User: The target is the YopX protein from Flavobacteriia.

Target sequence: MMIDQKNKYRLRLNSRIIGYAEETEDGLLFKGREPLWWMRGKPNYSQIDKFVGIQDKFHRDIYENDLVNYRLNAASQMRKGIILLDEKEKSFGILDLESKHFTHLFLGEICLFNSEKMEIYSHLFNHPELENKFNKL

Starting binder sequence: MSFKELLKKFFKNYKNIDSKNDESFFKFLKMASKIIKMMKENGLYEEYKEELEKMKSLLRKYILQ

Co-folded model of the target and the binder:
């Protein structure tokens, strides 16, 4: 599986996804769906979710605060987890909703979860009860 | 317990994990992560390069198959 090392961001106003940004040699490139977005430069947003460096099995970029169905390995049952940043380690991982175990996505250079084991099914910011309970590590 | 003893215990405990048991696998990943973190924080990668490669091989055995 190819690890995408581009710095990419999902831009939000609370639960509303406004657009995306990608870091380039010349700075941030903002991309939105509305015509006004590209005409006005920097969009008005209040939260940023960072791309974690891998895609799910449908080739969708996985961002911070995504809710995922996932497997620990090929023999495991499907589980549900939240993609969160470990602030101490500056490293993303999956907080398992049932067991409460937190597993980093990368262990050194090894990616522990390939795309075939991952599927985005929602976002934390659409689930206030989960957000209040698991917002921090 | 010394870091060298921690590594010996890790390989003893996890050479034959039941990868179908999610709790056992969570514990394996957590301990591997802790060891790699200790190596990084204490500049131990070169000193324990052979053990690091053994750990990577074990992770690949269970995760990437």
């Amino acid at each position: 599986m190819m690890i995408d090392q581009k710095n990419k961001y999902r831009l939000r106003l609370n639960s509303r996804i406004i657009g995306y940004a990608e870091e380039t040699e010349d700075g941030l490139l903002f991309k939105g769906r509305e015509p006004l977005w590209w005409m006005r430069g920097k969009p008005n947003y209040s939260q940023i979710d960072k791309f974690v460096g891998i895609q799910d099995k449908f080739h969708r970029d996985i961002y911070e605060n995504d809710l995922v169905n996932y497997r620990l390995n090929a023999a495991s049952q499907m589980r549900k987890g939240i993609i969160l940043l470990d602030e101490k380690e500056k490293s993303f991982g999956i907080l398992d909703l049932e067991s409460k175990h937190f597993t980093h996505l990368f262990l050194g250079e090894i990616c522990l979860f390939n795309s075939e084991k991952m599927e985005i099914y929602s976002h934390l910011f659409n689930h206030p009860e989960l957000e209040n309970k698991f917002n921090k590590l | 317990m010394s870091f060298k003893e921690l590594l010996k215990k890790f390989f003893k405990n996890y050479k034959n994990i039941d990868s179908k048991n999610d709790e056992s696998f969570f514990k394996f990943l957590k301990m591997a992560s802790k060891i790699i973190k200790m190596m990084k924080e204490n500049g131990l990668y070169e000193e324990y390069k052979e053990e690091l490669e053994k750990m990577k091989s074990l992770l690949r055995k269970y995760i990437l198959q």

Expert: All structures and binding effects here are computed estimates that have not been tested by experiment.

User: What does the first step, Tyr62 to Met in the binder's third helix, do?

Expert: It scores about level with the parent, the best design so far, and is not kept. Either side chain only grazes the target's Asn73. Binder Asp22 loses its hydrogen bond to target Ser76, at no apparent cost.

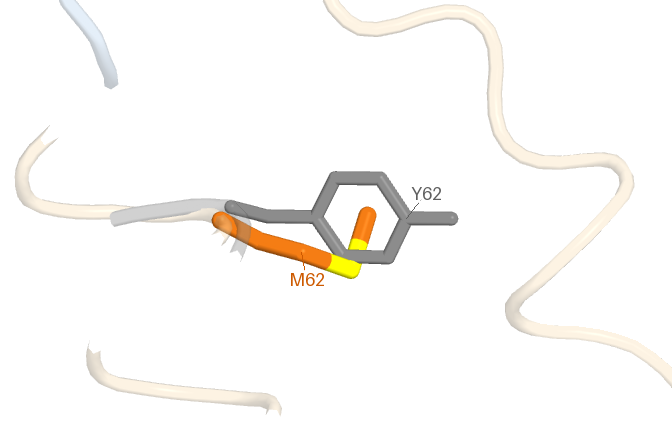
Tyr62 to Met, with the old side chain gray and the new one orange; target residues, blue in these close-ups, are too distant to appear. Here and below, any dashes link polar atoms that lie close in one sampled model; the description keeps to bonds found in a majority of the models.

User: What about Lys37 to Arg, in the second helix?

Expert: The score hardly moves, and Lys stays. Arg preserves the contact and salt bridge with target Glu89. It avoids Lys37's close approach to the target's like-charged Lys88, but that brings no evident gain.

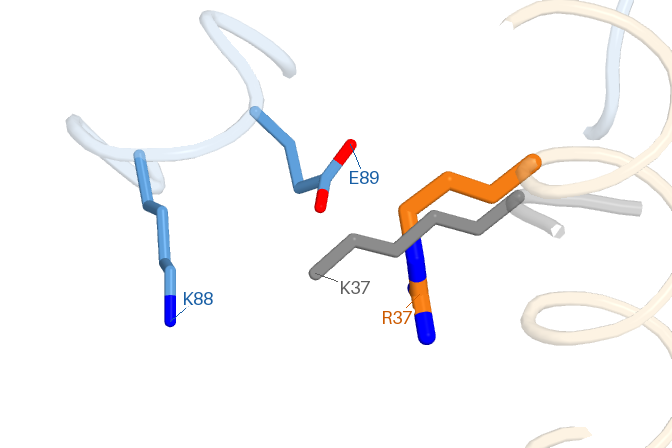
Lys37 to Arg beside target Lys88 and Glu89.

User: And Phe26 to Leu, in the same helix?

Expert: That scores far below the parent. Phe26 rests against the target's Leu72, Arg79, Asp96 and His101, whereas the Leu variant cannot be placed reliably on the target. A broad, flat ring probably fills this site in a way that a smaller, branched side chain cannot.

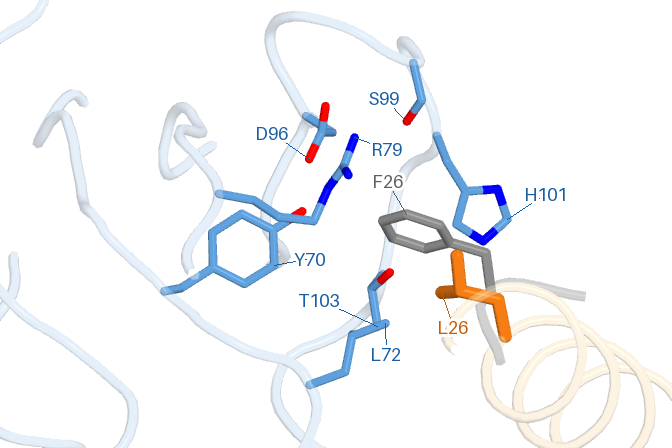
Phe26 to Leu, with target residues including Leu72, Arg79, Asp96 and His101.

User: How does Asp22 to Leu, a turn earlier, fare?

Expert: It falls far below the parent. Asp22 touches target Leu72, hydrogen-bonds to Ser76 and forms a salt bridge with Arg79. Leu can make neither polar interaction, which may matter, but its predicted complex is too uncertain to read contacts from.

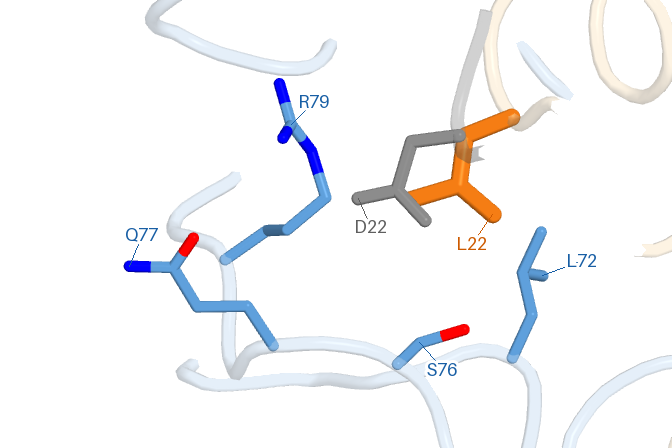
Asp22 to Leu near target Leu72, Ser76 and Arg79.

User: What happens with Lys56 to Gln, in the third helix?

Expert: It scores on a par with the parent and is set aside. Gln still lies against target Ile110 but gives up the contact and salt bridge with Glu109, so that charge pair seems dispensable.

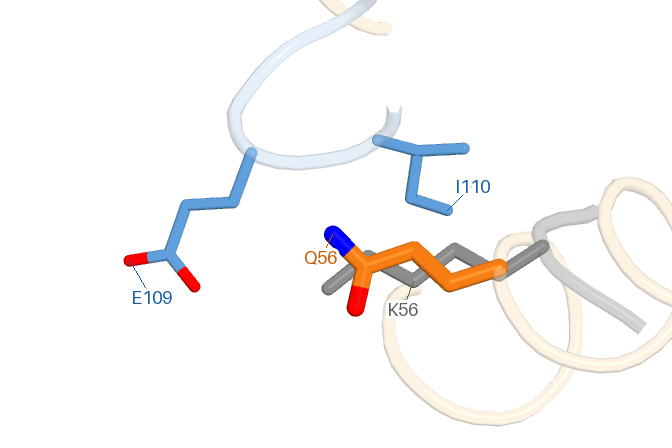
Lys56 to Gln beside target Glu109 and Ile110.

User: What does Phe26 to Tyr do?

Expert: This mutation scores below the parent. Tyr stays against target Leu72 and His101 and hydrogen-bonds to Tyr70, Arg79 and Ser99, while binder Lys30 gains a hydrogen bond to His101. However, the ring's contact with target Asp96 goes, as does binder Leu29's with target Thr103. Accommodating the hydroxyl may disturb the fit more than the new bonds repay.

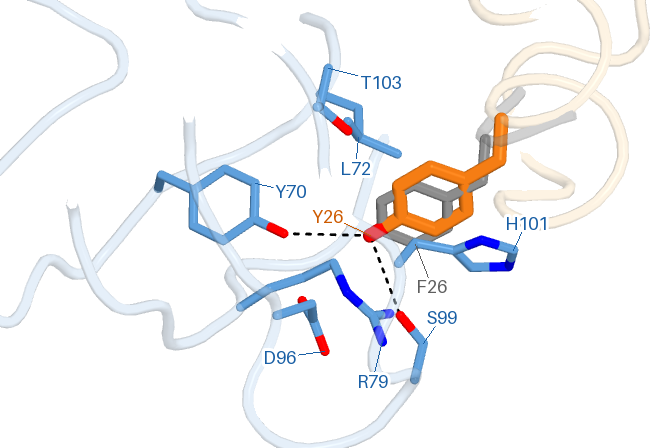
Tyr replacing Phe26, with target residues including Tyr70, Arg79, Ser99 and His101.

User: And Asp22 to Phe?

Expert: The result is far below the parent. The bonds to target Ser76 and Arg79 vanish, and the new ring lies against Leu72, Arg79, Asp96 and His101. Binder Phe26 loses touch with Leu72, Arg79 and Asp96, suggesting that the rings compete for one site.

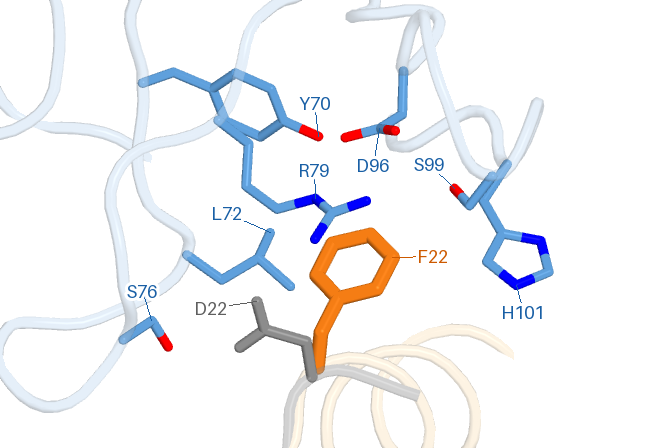
Asp22 to Phe among target residues including Leu72, Arg79, Asp96 and His101.

User: What about Leu64 to Phe, in the binder's tail?

Expert: It scores much like the parent, so Leu remains. Leu64 only brushes target Cys111 and Lys117, and Phe brushes Asn114 instead. The larger side chain apparently finds little to hold.

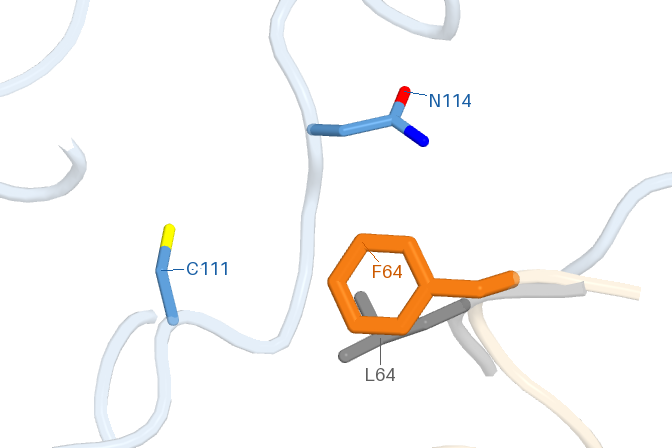
Leu64 to Phe near target Cys111 and Asn114.

User: How does Asp22 to Glu compare?

Expert: It scores far below the parent. Glu keeps the salt bridge with target Arg79 and the contact with Leu72, but loses the hydrogen bond to Ser76. That bond also disappeared in the first step without harm, so the contacts don't fully explain the drop. The longer side chain may simply fit poorly.

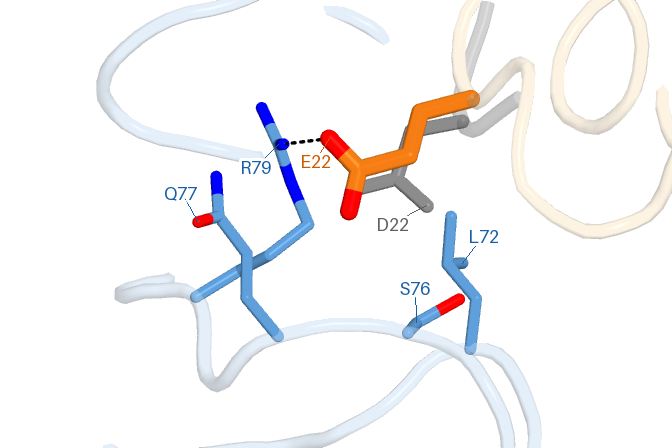
Asp22 to Glu beside target Leu72, Ser76 and Arg79.

User: What comes of Ile36 to Phe, in the second helix?

Expert: It scores above the parent and is carried forward. Ile36 contacts target Leu107, and Phe reaches both Leu107 and Gly108. Glycine leaves the backbone exposed for a ring to lie against, though the contacts alone don't establish that as the cause.

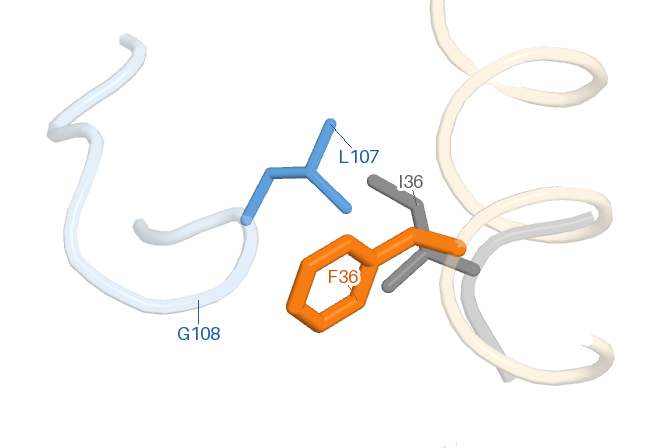
Ile36 to Phe beside target Leu107 and Gly108.

User: And Phe25 to Tyr, also in the second helix?

Expert: The score is essentially unchanged from the new parent, and Tyr is not adopted. Both rings sit against target Leu72 and Asn73, and the hydroxyl gains no partner. A hydrogen bond appears between binder Ser33 and target His104, with no clear benefit.

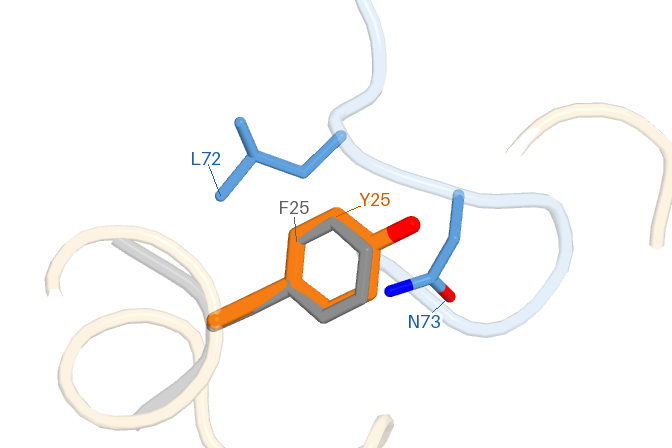
Phe25 to Tyr next to target Leu72 and Asn73.

User: What about Phe25 to Leu?

Expert: This one scores above the parent and takes its place. Leu keeps the contact with target Leu72 and releases Asn73, which now forms a backbone hydrogen bond with binder Tyr62. Binder Leu64 also takes over from Ile63 against target Leu112. A side chain smaller than either ring may let the third helix settle more favorably.

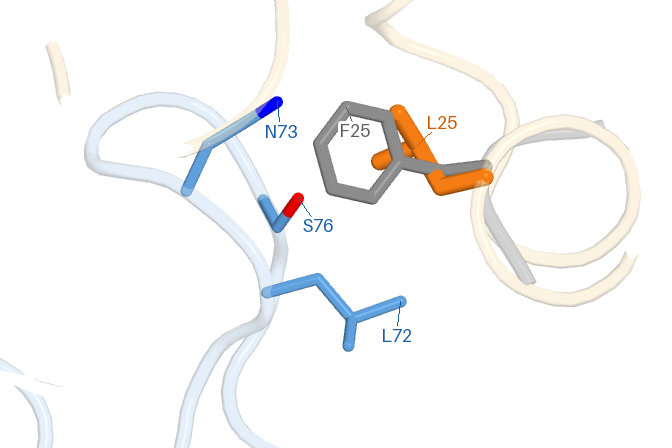
Phe25 to Leu near target Leu72, Asn73 and Ser76.

User: What does Phe26 to Ser do?

Expert: It lands far below the parent. Ser reaches only target His101, abandoning Leu72, Arg79 and Asp96, and binder Glu23 no longer nestles against His101. As with Leu, the likely problem is a site left underfilled.

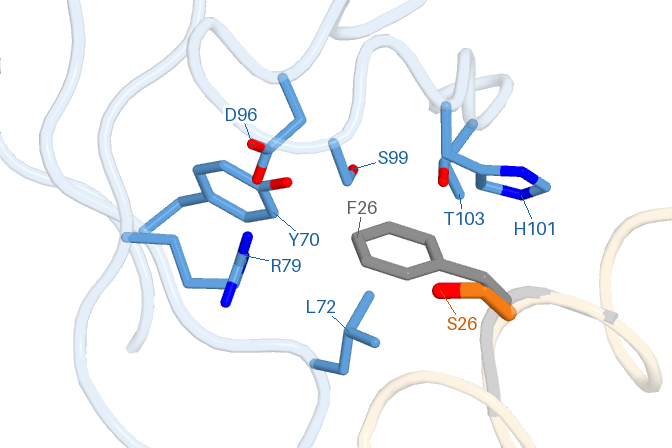
Phe26 to Ser, with target residues including Leu72, Arg79, Asp96 and His101.

User: And Asp22 to Met?

Expert: Met scores below the parent. It touches target Leu72, Ser76 and Arg79 but forms neither the hydrogen bond nor the salt bridge. Its flexibility may explain a milder drop than with Leu, Phe or Glu, although those had a different parent. Asp's short reach and charge together seem to suit this spot.

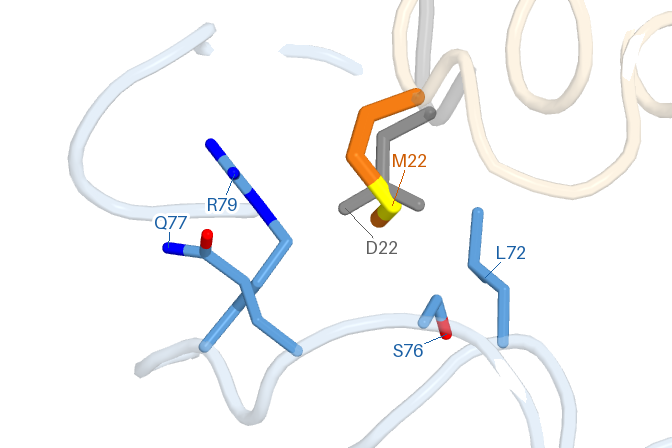
Asp22 to Met beside target Leu72, Ser76 and Arg79.

User: How about Ile63 to Trp, at the end of the third helix?

Expert: The mutation puts the score below the parent's. Ile63 has a backbone hydrogen bond with target Lys117, while Trp loses it and merely skims Leu72, Asn73 and Lys117. Its bulk probably pushes the backbone out of position.

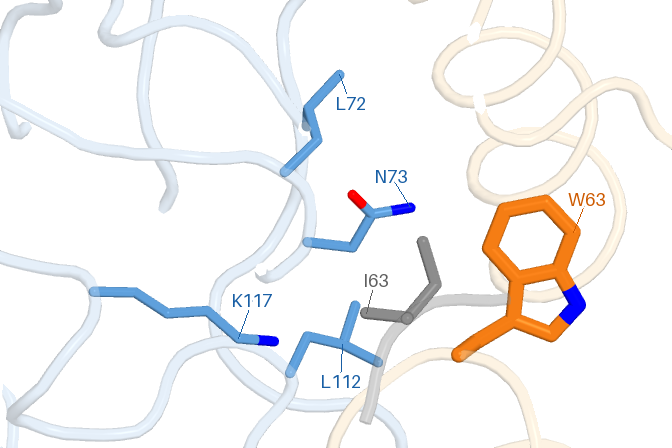
Ile63 to Trp among target Leu72, Asn73, Leu112 and Lys117.

User: What happens with Lys56 to Leu?

Expert: It scores about even with the parent, and Lys stays. In this parent, Lys56 already contacts only target Ile110, and Leu does the same. As with Gln, the positive charge appears unnecessary.

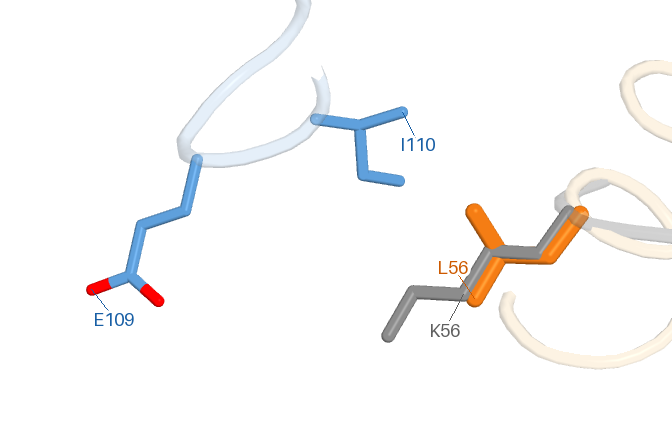
Lys56 to Leu near target Glu109 and Ile110.

User: And Ala32 to Val, in the second helix?

Expert: There is no real change in score, so Ala is retained. Val turns a glancing contact with target Leu107 into a firmer one, but the extra nonpolar contact seems to add little.

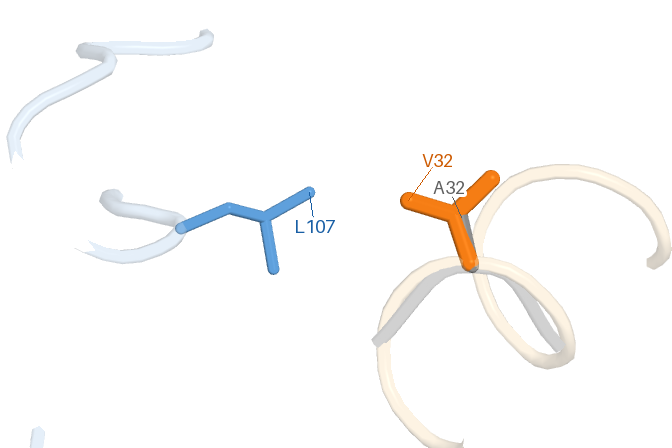
Ala32 to Val beside target Leu107.

User: What does Phe36 to Asn do?

Expert: It scores roughly the same as the parent, which keeps Phe. In this parent the ring contacts only target Leu107, and so does Asn. Since a small polar residue does as well, Phe's earlier advantage over Ile is hard to credit to aromatic or hydrophobic contact. The contacts leave it unexplained.

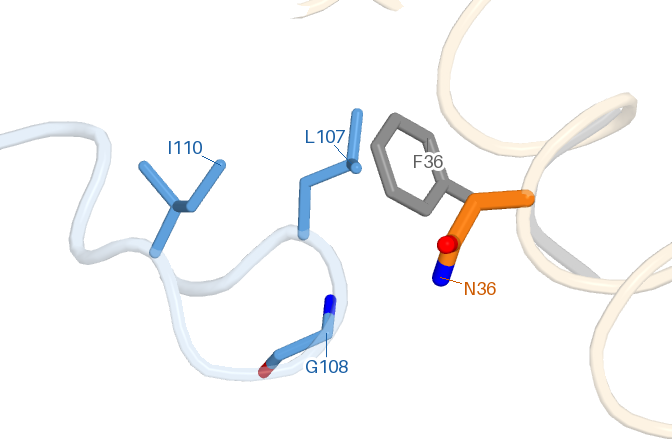
Phe36 to Asn near target Leu107, Gly108 and Ile110.

User: What about Glu23 to Met, in the second helix?

Expert: It scores level with the parent and is not kept. Glu23 touches and hydrogen-bonds to target His101, whereas Met leans on Ser99 instead. That hydrogen bond appears replaceable.

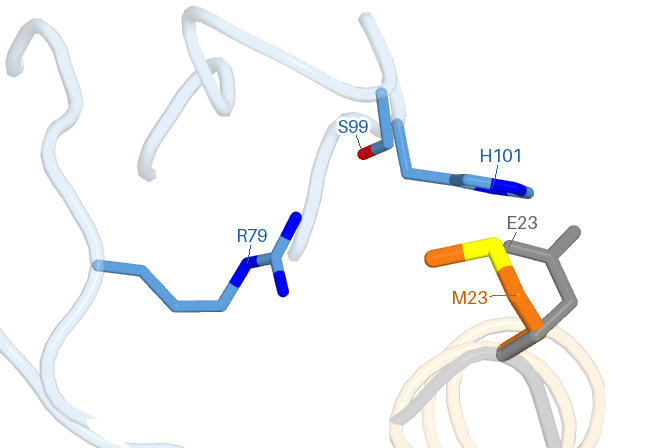
Glu23 to Met near target Arg79, Ser99 and His101.

User: Which design comes out best overall?

Expert: The one carrying Ile36 to Phe and Phe25 to Leu. It scores far above the starting binder, and its interface is predicted with confidence.

Final sequence: MSFKELLKKFFKNYKNIDSKNDESLFKFLKMASKIFKMMKENGLYEEYKEELEKMKSLLRKYILQ

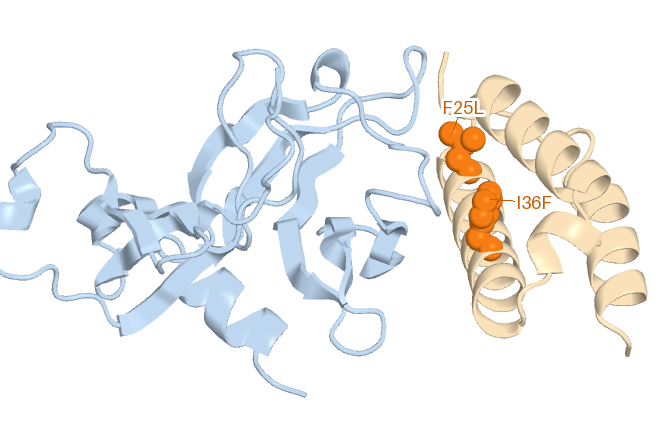
The final complex, with the target pale blue, the binder pale orange and the side chains that differ from the start as orange spheres.

User: So what does this target want from a binder?

Expert: The predictions favor Asp22 and Phe26 as the binder's anchors. Position 22 wants a short acid that meets target Ser76 and Arg79, and position 26 a plain aromatic ring among Leu72, Arg79, Asp96 and His101. Nearby, Leu25 is preferred to a ring against target Leu72, and Ile63 to Trp near Lys117. Beside target Leu107, Phe36 is favored over Ile, though Asn serves about as well.

Binder positions 23, 32, 37, 56, 62 and 64 tolerate the substitutions tried, and extra contacts or hydrogen bonds do not reliably improve predicted binding. The changes to avoid are a longer or nonpolar side chain at 22, a smaller or hydroxylated one at 26, and a bulky ring at 63.